Mutating a minibinder against Nocardioides MutT

The target was the 8-oxo-dGTP pyrophosphatase MutT, of the NUDIX family, from Nocardioides.

Target sequence: MTVAFALVPASYVYLLREGGTGTEVLLQQRGPVPYMPGHWAAAAAGHVEPGETAYDAARREALEELGITDVALDFAFTMQRSQFGPAIEERVDWFFTARSWLGEPRVVEPEKAARLGWYALDALPEPMVPHEAYALAHLGSGVGYLTFGWGAPPHGGGPGRSIGAGSTARPQGGNP

Starting binder sequence: DDYDEEFFEDDENFEMVMKFLESELKESGLKHAEIVEKLLALMRKYHKEGNYKATMALMRKAWSILQQ

Predicted complex (target, then binder):
Amino acid sequence: MTVAFALVPASYVYLLREGGTGTEVLLQQRGPVPYMPGHWAAAAAGHVEPGETAYDAARREALEELGITDVALDFAFTMQRSQFGPAIEERVDWFFTARSWLGEPRVVEPEKAARLGWYALDALPEPMVPHEAYALAHLGSGVGYLTFGWGAPPHGGGPGRSIGAGSTARPQGGNP
Amino acid sequence: DDYDEEFFEDDENFEMVMKFLESELKESGLKHAEIVEKLLALMRKYHKEGNYKATMALMRKAWSILQQ
Repeated sequence: MTVAFALVPASYVYLLREGGTGTEVLLQQRGPVPYMPGHWAAAAAGHVEPGETAYDAARREALEELGITDVALDFAFTMQRSQFGPAIEERVDWFFTARSWLGEPRVVEPEKAARLGWYALDALPEPMVPHEAYALAHLGSGVGYLTFGWGAPPHGGGPGRSIGAGSTARPQGGNP
Repeated sequence: DDYDEEFFEDDENFEMVMKFLESELKESGLKHAEIVEKLLALMRKYHKEGNYKATMALMRKAWSILQQ
């Protein structure tokens, strides 16, 4: 008999708008916090808490972090992260987009976030949180499930592999 | 509780935070340069000595000043 494996659930909200040259997403630059300081990420995101659906968590985080309400969420996909990472990094991430809401997004917690900015989906700021850059690349693709950080167990220092994680190892011209 | 202190045991994490704060200082137009530069120097000193509690406290102070 084994203890059941558990994943930490989190919700991510990508606010979208149509700009002059295409779709833009609202991102935040993370402050000097323990995870990915100075990196760009979803403007609102956080753990799903007991008693919440992923939708509930997304709405709560949008209010808490941006001060907006009535966020019209569209589910994009899930992402299962980190096959062999520490327990906190073993995740199921629920990604949502939204094109309408009430209020003006603002930094509610300036000790945690430096600023907000609108960016074209094809011209994201650097540095991005890596799994979010991967998620943003799949918006509108029609996929429902992604992995990130999966592959053979790390042994010799390499990170786990995910689909589209930017490996430079090329096939030798073979198929498939 | 100890997660934040252990964060700075990894030198890459420390340098990531330093790079962010230095960039913020430059973007501020160096408004608080004298005090923030001193705080950043102290962060490097305490980090080198393995005093991650002091490193983190100084980081929070530097960030608070930069947001003023």

All structures and outcomes here were predicted by a model, not measured, and real binding may differ.

We begin with Gln67→Phe, in the binder's C-terminal loop. The glutamine lay against the target's Pro110 and hydrogen-bonded to its backbone. The predicted call: far worse. The variant could not be placed reliably on the target, so the starting design remained the incumbent, our best so far. Phenylalanine's side chain cannot make that hydrogen bond, which may have mattered in this setting.

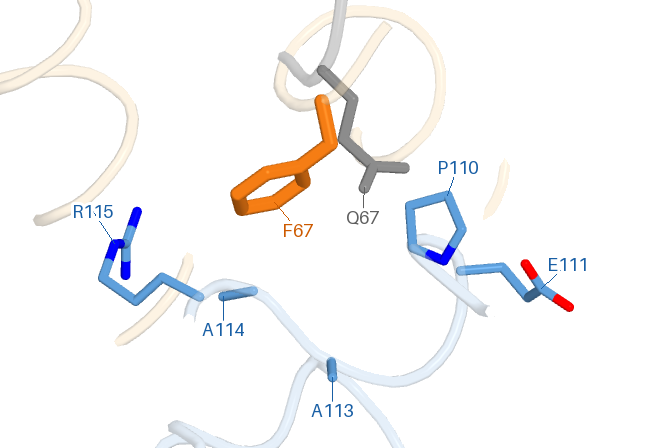
Gln67→Phe overlaid on the earlier pose, with the old side chain gray, the new one orange and target residues, including Pro110 and Glu111, blue. The close-ups each come from a single predicted structure, whose polar contacts are dashed; the text follows the consensus of the predictions, so the two can differ.

Round two was Phe20→Pro + Met59→Pro. Phe20, in the binder's first helix, touched the target's Gly31, Pro32 and Gly38, while Met59, in the third helix, met that same Pro32. After these mutations, the binder was expected to hold on far more loosely than the incumbent. No trustworthy pose emerged. Proline lacks the backbone hydrogen that a helix relies on, so either mutation could have damaged the fold.

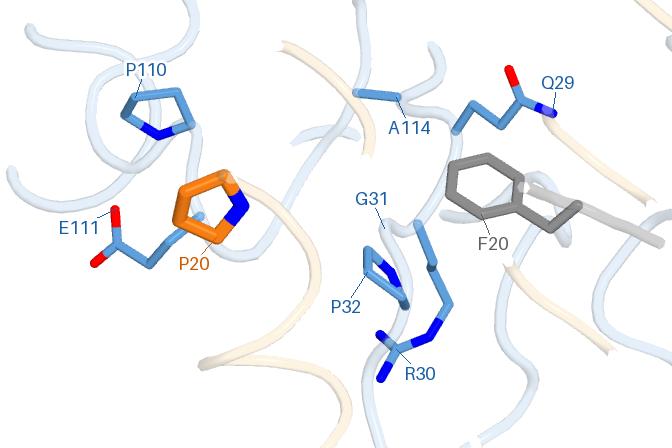
Phe20→Pro overlaid on the earlier pose, near the target's Gly31 and Pro32.

Now consider Phe7→Leu + Phe20→Leu. Phe7, in a binder loop, rested on the target's Pro34 and Pro37, and Phe20 on its Gly31, Pro32 and Gly38. This pair improved predicted binding and became the incumbent. Leu7 met the target's Pro34 and Tyr35, and Leu20 kept Gly31 and Pro32. Elsewhere, the binder's Asp2 gained a salt bridge to the target's Arg30. Smaller hydrophobic side chains may have fitted this proline-rich loop more easily, though neither mutation can be credited alone.

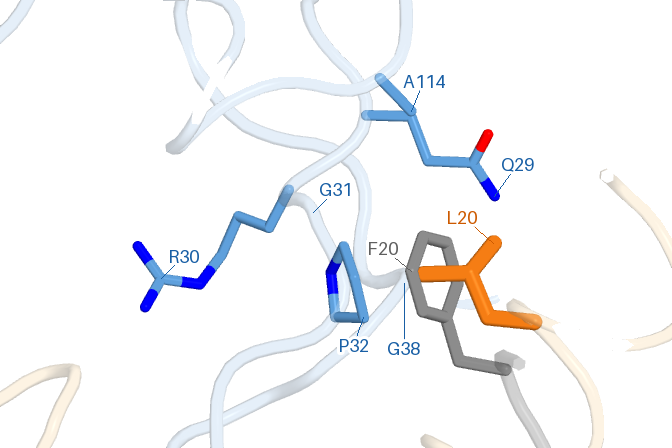
Phe20→Leu beside the target's Gly31, Pro32 and Gly38.

Next came Glu24→Met + Trp63→Tyr. Glu24, in the first helix, formed a salt bridge with the target's Arg115. Trp63, in the third, touched the target's Pro32, Glu111 and Ala114 and hydrogen-bonded to its backbone at Pro110. The computed call: worse. Met24 settled against the target's Pro32, while Tyr63 kept the hydrogen bond but lost Ala114. The missing charge pair, the smaller ring or both could have been responsible.

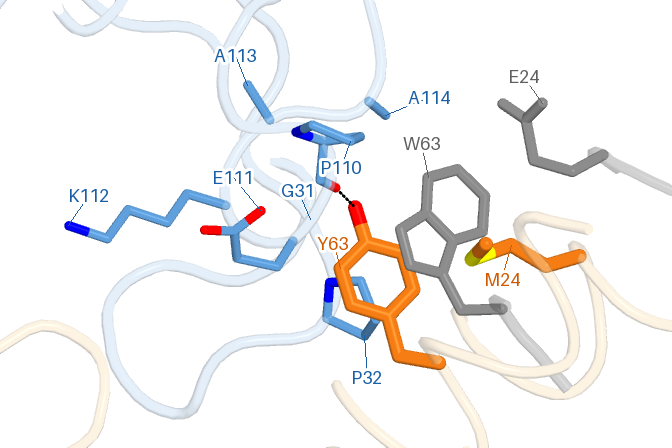
Glu24→Met + Trp63→Tyr, with the target's Pro32, Pro110, Glu111 and Ala114.

Round five brought Asp2→Glu + Met16→Phe. Asp2, in the binder's opening loop, paired with the target's Arg30 and touched its Val33; Met16, in the first helix, touched its Pro37. With both changed, the modelled grip was looser than the incumbent's. Glu2 moved to the target's Pro34 and Lys112, giving up the salt bridge, while Phe16 spread across its Pro37, His39 and Pro127. The ring's wider reach apparently did not offset what the pair disturbed.

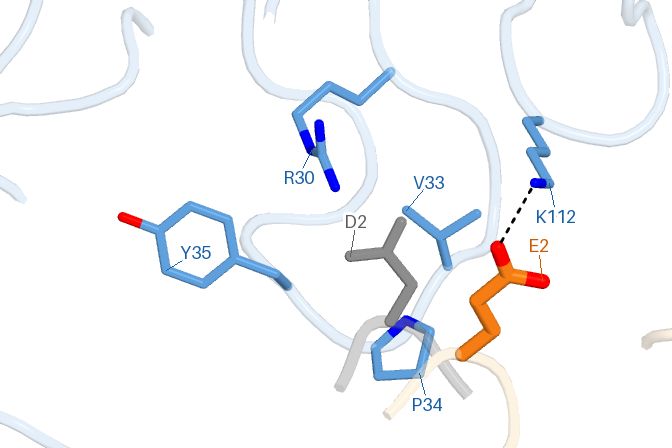
Asp2→Glu among the target's Arg30, Val33, Pro34 and Lys112.

Take Thr55→Ala + Gln67→Phe. Thr55, in the third helix, had no lasting contact with the target, and Gln67 by now only grazed the target's Pro110. Together these improved predicted binding and were carried forward. Ala55 stayed off the interface, and Phe67 lay on the target's Pro110 and Glu111. The binder's Tyr3 picked up the target's Ile88 and Glu89, hydrogen-bonding to the latter, while its own neighbour Asp2 lost the salt bridge.

Recall that Gln67→Phe had fared badly in the starting design. This time the glutamine had no hydrogen bond to lose, which may explain the difference, but Ala55 or the two leucines could also have contributed.

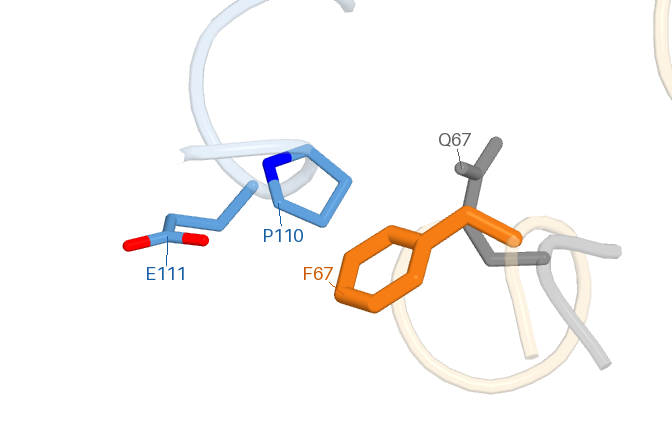
Gln67→Phe beside the target's Pro110 and Glu111.

Round seven tried Met16→Val + Trp63→Phe. Met16 sat on the target's Pro37 and His39; Trp63 bridged its Pro32, Glu111 and Ala114 and bonded to its Pro110 backbone. The model's call: worse. The binder shifted, bringing Val16 to the target's Met36 and Phe63 to its Gly31, Pro32, Pro37 and Gly38. Phenylalanine lacks tryptophan's ring NH, so a lost backbone anchor was a plausible cause, although the shorter valine also suits helices less well.

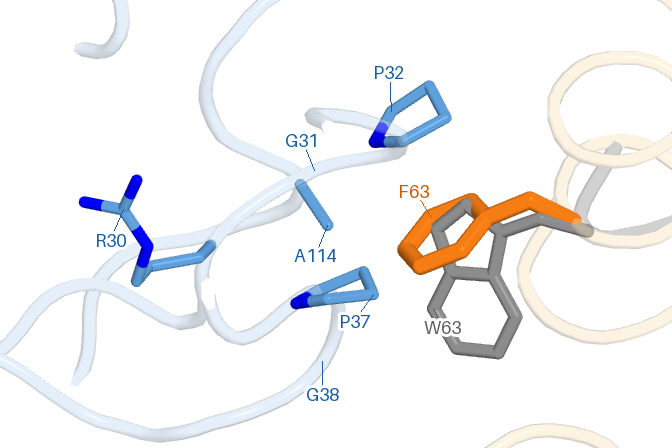
Trp63→Phe near the target's Gly31, Pro32, Pro37 and Gly38, with the old binder overlaid on the new pose.

Then came Val17→Met + Glu27→Asp, both in the first helix. Val17 touched the target's Pro37, and Glu27 made a salt bridge with its Arg115. After this pair, the binder was predicted to hold on much more loosely than the incumbent. Met17 reached the target's Pro32, Val33, Pro34 and Pro37, but Asp27 found no steady partner. Aspartate kept the charge yet was probably too short for the bridge, and the larger methionine may also have crowded the target loop.

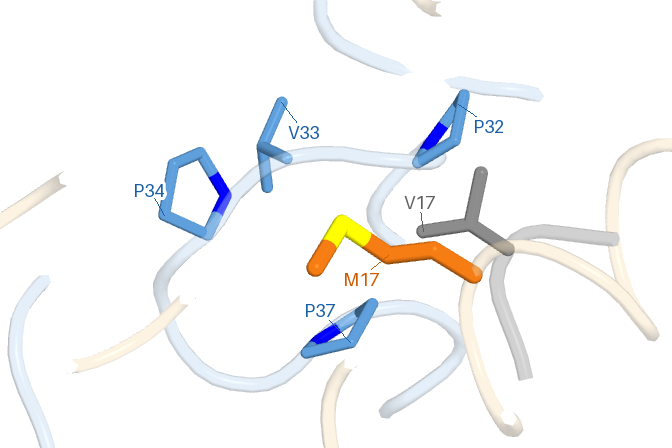
Val17→Met with the target's Pro32, Val33, Pro34 and Pro37.

Consider next Met56→Arg + Met59→Gln, in the third helix. Met56 leaned on the target's Pro34, and Met59 on its Pro32, Val33 and Pro34. These mutations greatly worsened expected binding. There was no dependable pose to inspect, but charged and polar groups would likely have been poor partners for this nonpolar stretch, which offers little in exchange for their bound water.

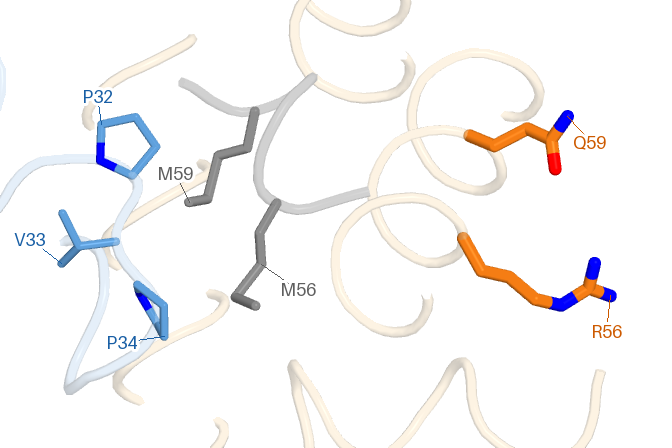
Met56→Arg + Met59→Gln overlaid on the earlier pose, by the target's Pro32, Val33 and Pro34.

Round ten was Asp2→Gly, at a loop position that no longer had a stable target contact. The predicted call: better, making this the incumbent. Gly2 had no stable contact either, but the pose changed. The binder's Leu7 gained the target's Pro32 and Pro37, and Met16 gained the target's Gly38, while the binder's Tyr3 stopped resting on the target's Ile88 and Glu89. Extra flexibility or the removal of a charge may have let the binder resettle; no direct contact at position 2 explained the gain.

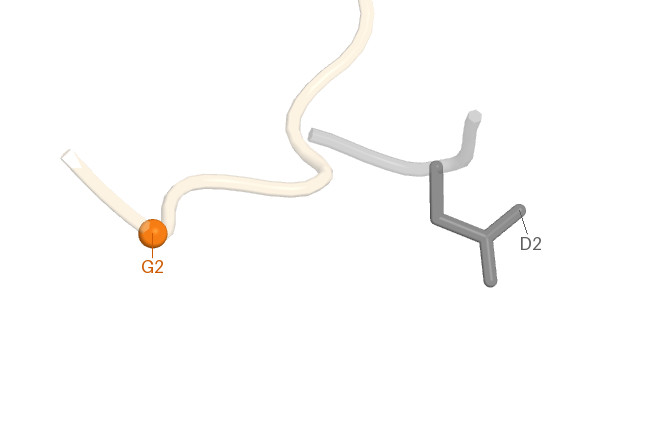
Asp2→Gly with the old binder overlaid on the new pose and no target residue near enough to draw.

Next was Glu24→Ile + Phe67→His. Glu24 was paired with the target's Arg115, and Phe67 now rested on its Ala114. After the exchange, the computed hold was far weaker than the incumbent's. Ile24 only brushed the target's Ala114 and Arg115, and His67 only brushed its Pro110 and Ala114. A salt bridge and a nonpolar contact had faded together, and either could have driven the decline.

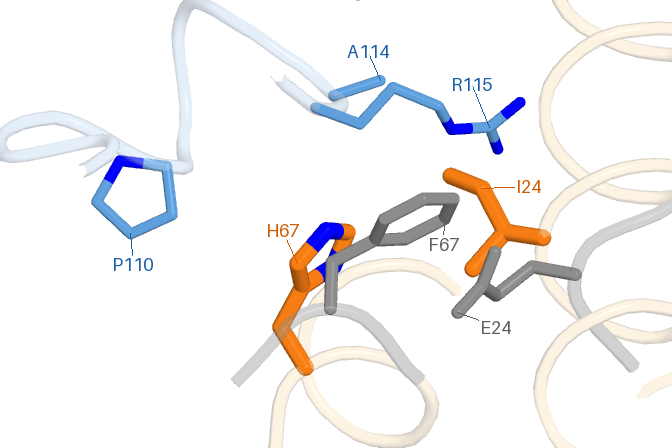
Glu24→Ile + Phe67→His with the target's Pro110, Ala114 and Arg115.

Turn to Tyr3→His + Glu24→Met. Tyr3, in the opening loop, had no persistent target contact, whereas Glu24 had its bridge to the target's Arg115. This combination sharply worsened predicted binding. His3 remained unengaged, and Met24 scarcely reached the arginine. The lost charge pair was the likelier cause, though round ten had shown that this loop could matter without touching the target.

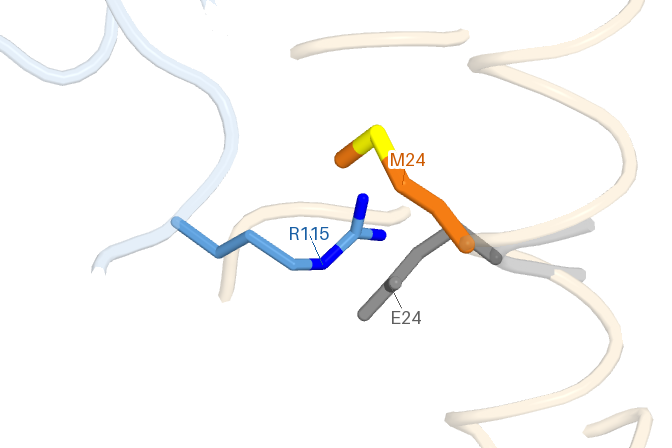
Glu24→Met beside the target's Arg115.

Round thirteen made Trp63→Ala alone. The tryptophan covered the target's Gly31, Pro32 and Ala114 and hydrogen-bonded to its Pro110 backbone. The computed call: far worse. Ala63 made only glancing contact with the target's Pro32 and Glu111, the binder moved, and its Glu24 lost the salt bridge. The large ring seemed to brace the whole pose by spanning two separate stretches of the target chain.

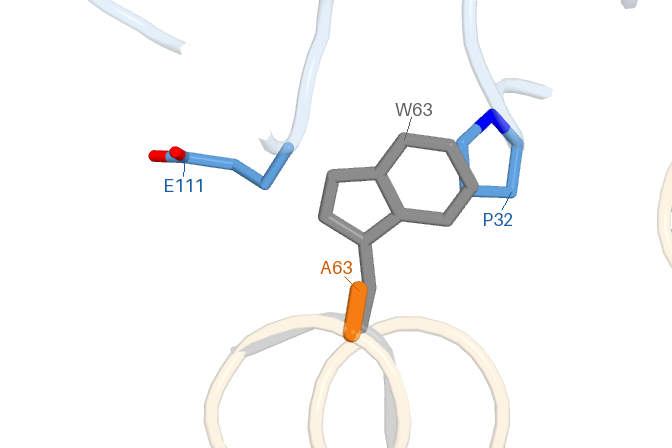
Trp63→Ala near the target's Pro32 and Glu111, with the old binder overlaid on the new pose.

In Leu20→Trp, the outgoing leucine lay against the target's Gln29 and Gly38. After this mutation, the binder was expected to hold on far more loosely than the incumbent. The model found no convincing placement for it. Tryptophan was probably too bulky for a spot where the first helix ran close to the target's backbone.

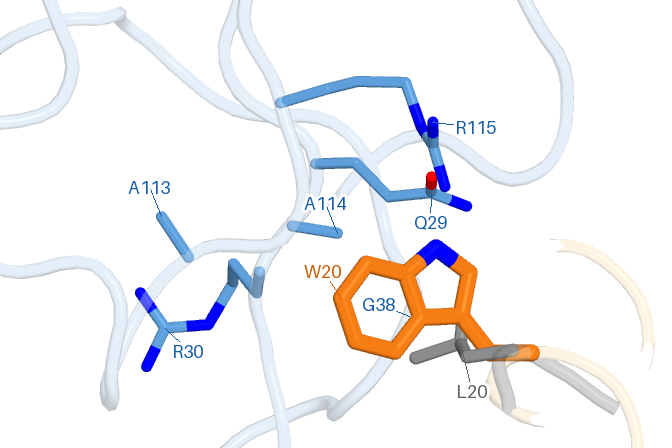
Leu20→Trp overlaid on the earlier pose, among the target's Gln29, Arg30, Gly38 and Ala114.

Now take Met16→Gln, where the methionine had touched the target's Gly38. This greatly worsened modelled binding. Gln16 merely skimmed the target's Pro37 and His39, and in the altered pose the binder's Leu7 and Val17 both came off the target's Pro32. The two side chains are similar in length, so glutamine's polarity was the more likely problem.

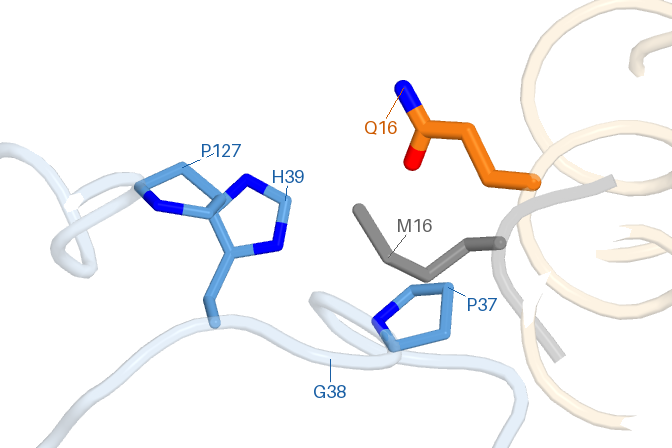
Met16→Gln with the target's Pro37, Gly38, His39 and Pro127.

Round sixteen was Phe67→Tyr, adding a hydroxyl to the ring that sat on the target's Ala114. The predicted call: far worse. Tyr67 lay on the target's Pro110 instead, and the binder's Leu7 traded the target's Pro32 for Pro34. The hydroxyl may have been awkward to bury, but these modest rearrangements did not explain so large a drop.

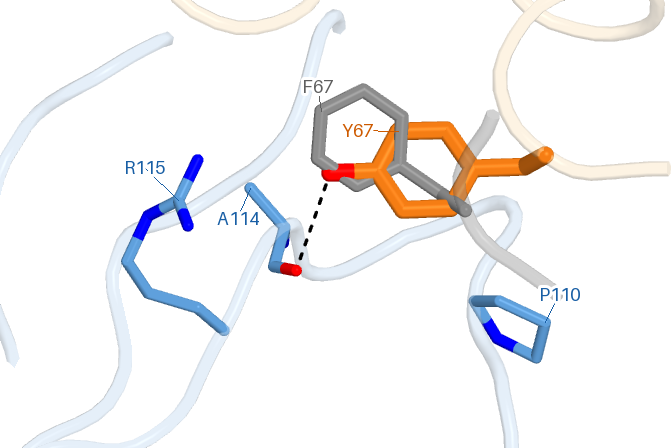
Phe67→Tyr beside the target's Pro110, Ala114 and Arg115.

Round seventeen combined Asn13→Val + Leu20→Tyr in the first helix. Asn13 touched the target's Pro37, and Leu20 its Gln29 and Gly38. Afterwards, the predicted grip was much looser than the incumbent's. The binder repositioned, with Val13 on the target's Pro34, and Tyr20 contacting the target's Gly31, Pro32 and Gly38 and hydrogen-bonding to its Arg30 backbone. Meanwhile the binder's Leu7 and Met16 lost the contacts gained in round ten. Bulk at position 20 may again have displaced the helix, though the valine's share was unknown.

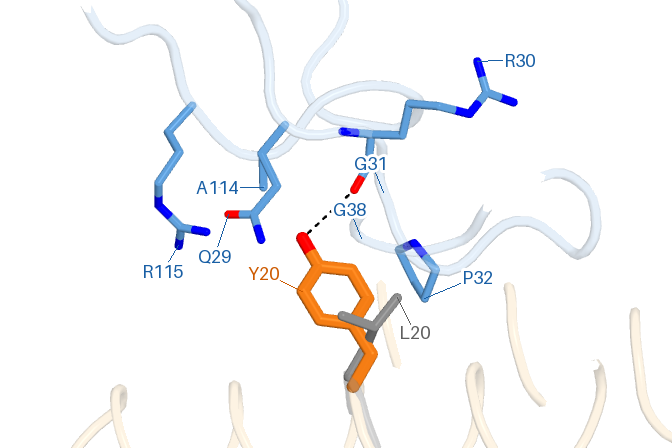
Leu20→Tyr near the target's Arg30, Gly31, Pro32 and Gly38, with the old binder overlaid on the new pose.

The best design overall was therefore the one from round ten, carrying Asp2→Gly + Phe7→Leu + Phe20→Leu + Thr55→Ala + Gln67→Phe. It was predicted to bind far better than the start, with a confidently modelled interface.

Final binder sequence: DGYDEELFEDDENFEMVMKLLESELKESGLKHAEIVEKLLALMRKYHKEGNYKAAMALMRKAWSILFQ

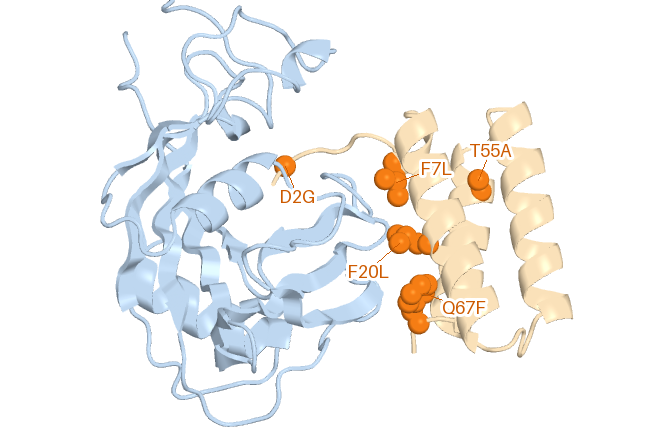
The whole final complex, with the target pale blue, the binder pale orange and side chains that differ from the start as orange spheres.

So what did this target want from a binder? The predictions favored mostly nonpolar cover for the target's proline-rich loop, from Gly31 to Gly38, supplied by the binder's Leu7, Met16, Val17, Leu20 and Met59, with Asn13 alongside. They favored tryptophan at binder position 63, linking that loop to the target's Ala114 and Pro110 backbone, and glutamate at 24, facing the target's Arg115, although that glutamate was never changed alone. In the final setting, phenylalanine suited position 67. Away from the interface, glycine helped at position 2, while Ala55's own contribution stayed unresolved.

The predictions argued against alanine at 63, tryptophan at 20, glutamine at 16 and tyrosine at 67. Less directly, paired mutations argued against prolines in the helices, smaller rings at 63, polar residues at 56 and 59, and giving up a salt bridge to the target's Arg115. Above all, the predictions favored side chains that fitted without dislodging their neighbours, since extra contacts at one position repeatedly came with a poorer design overall.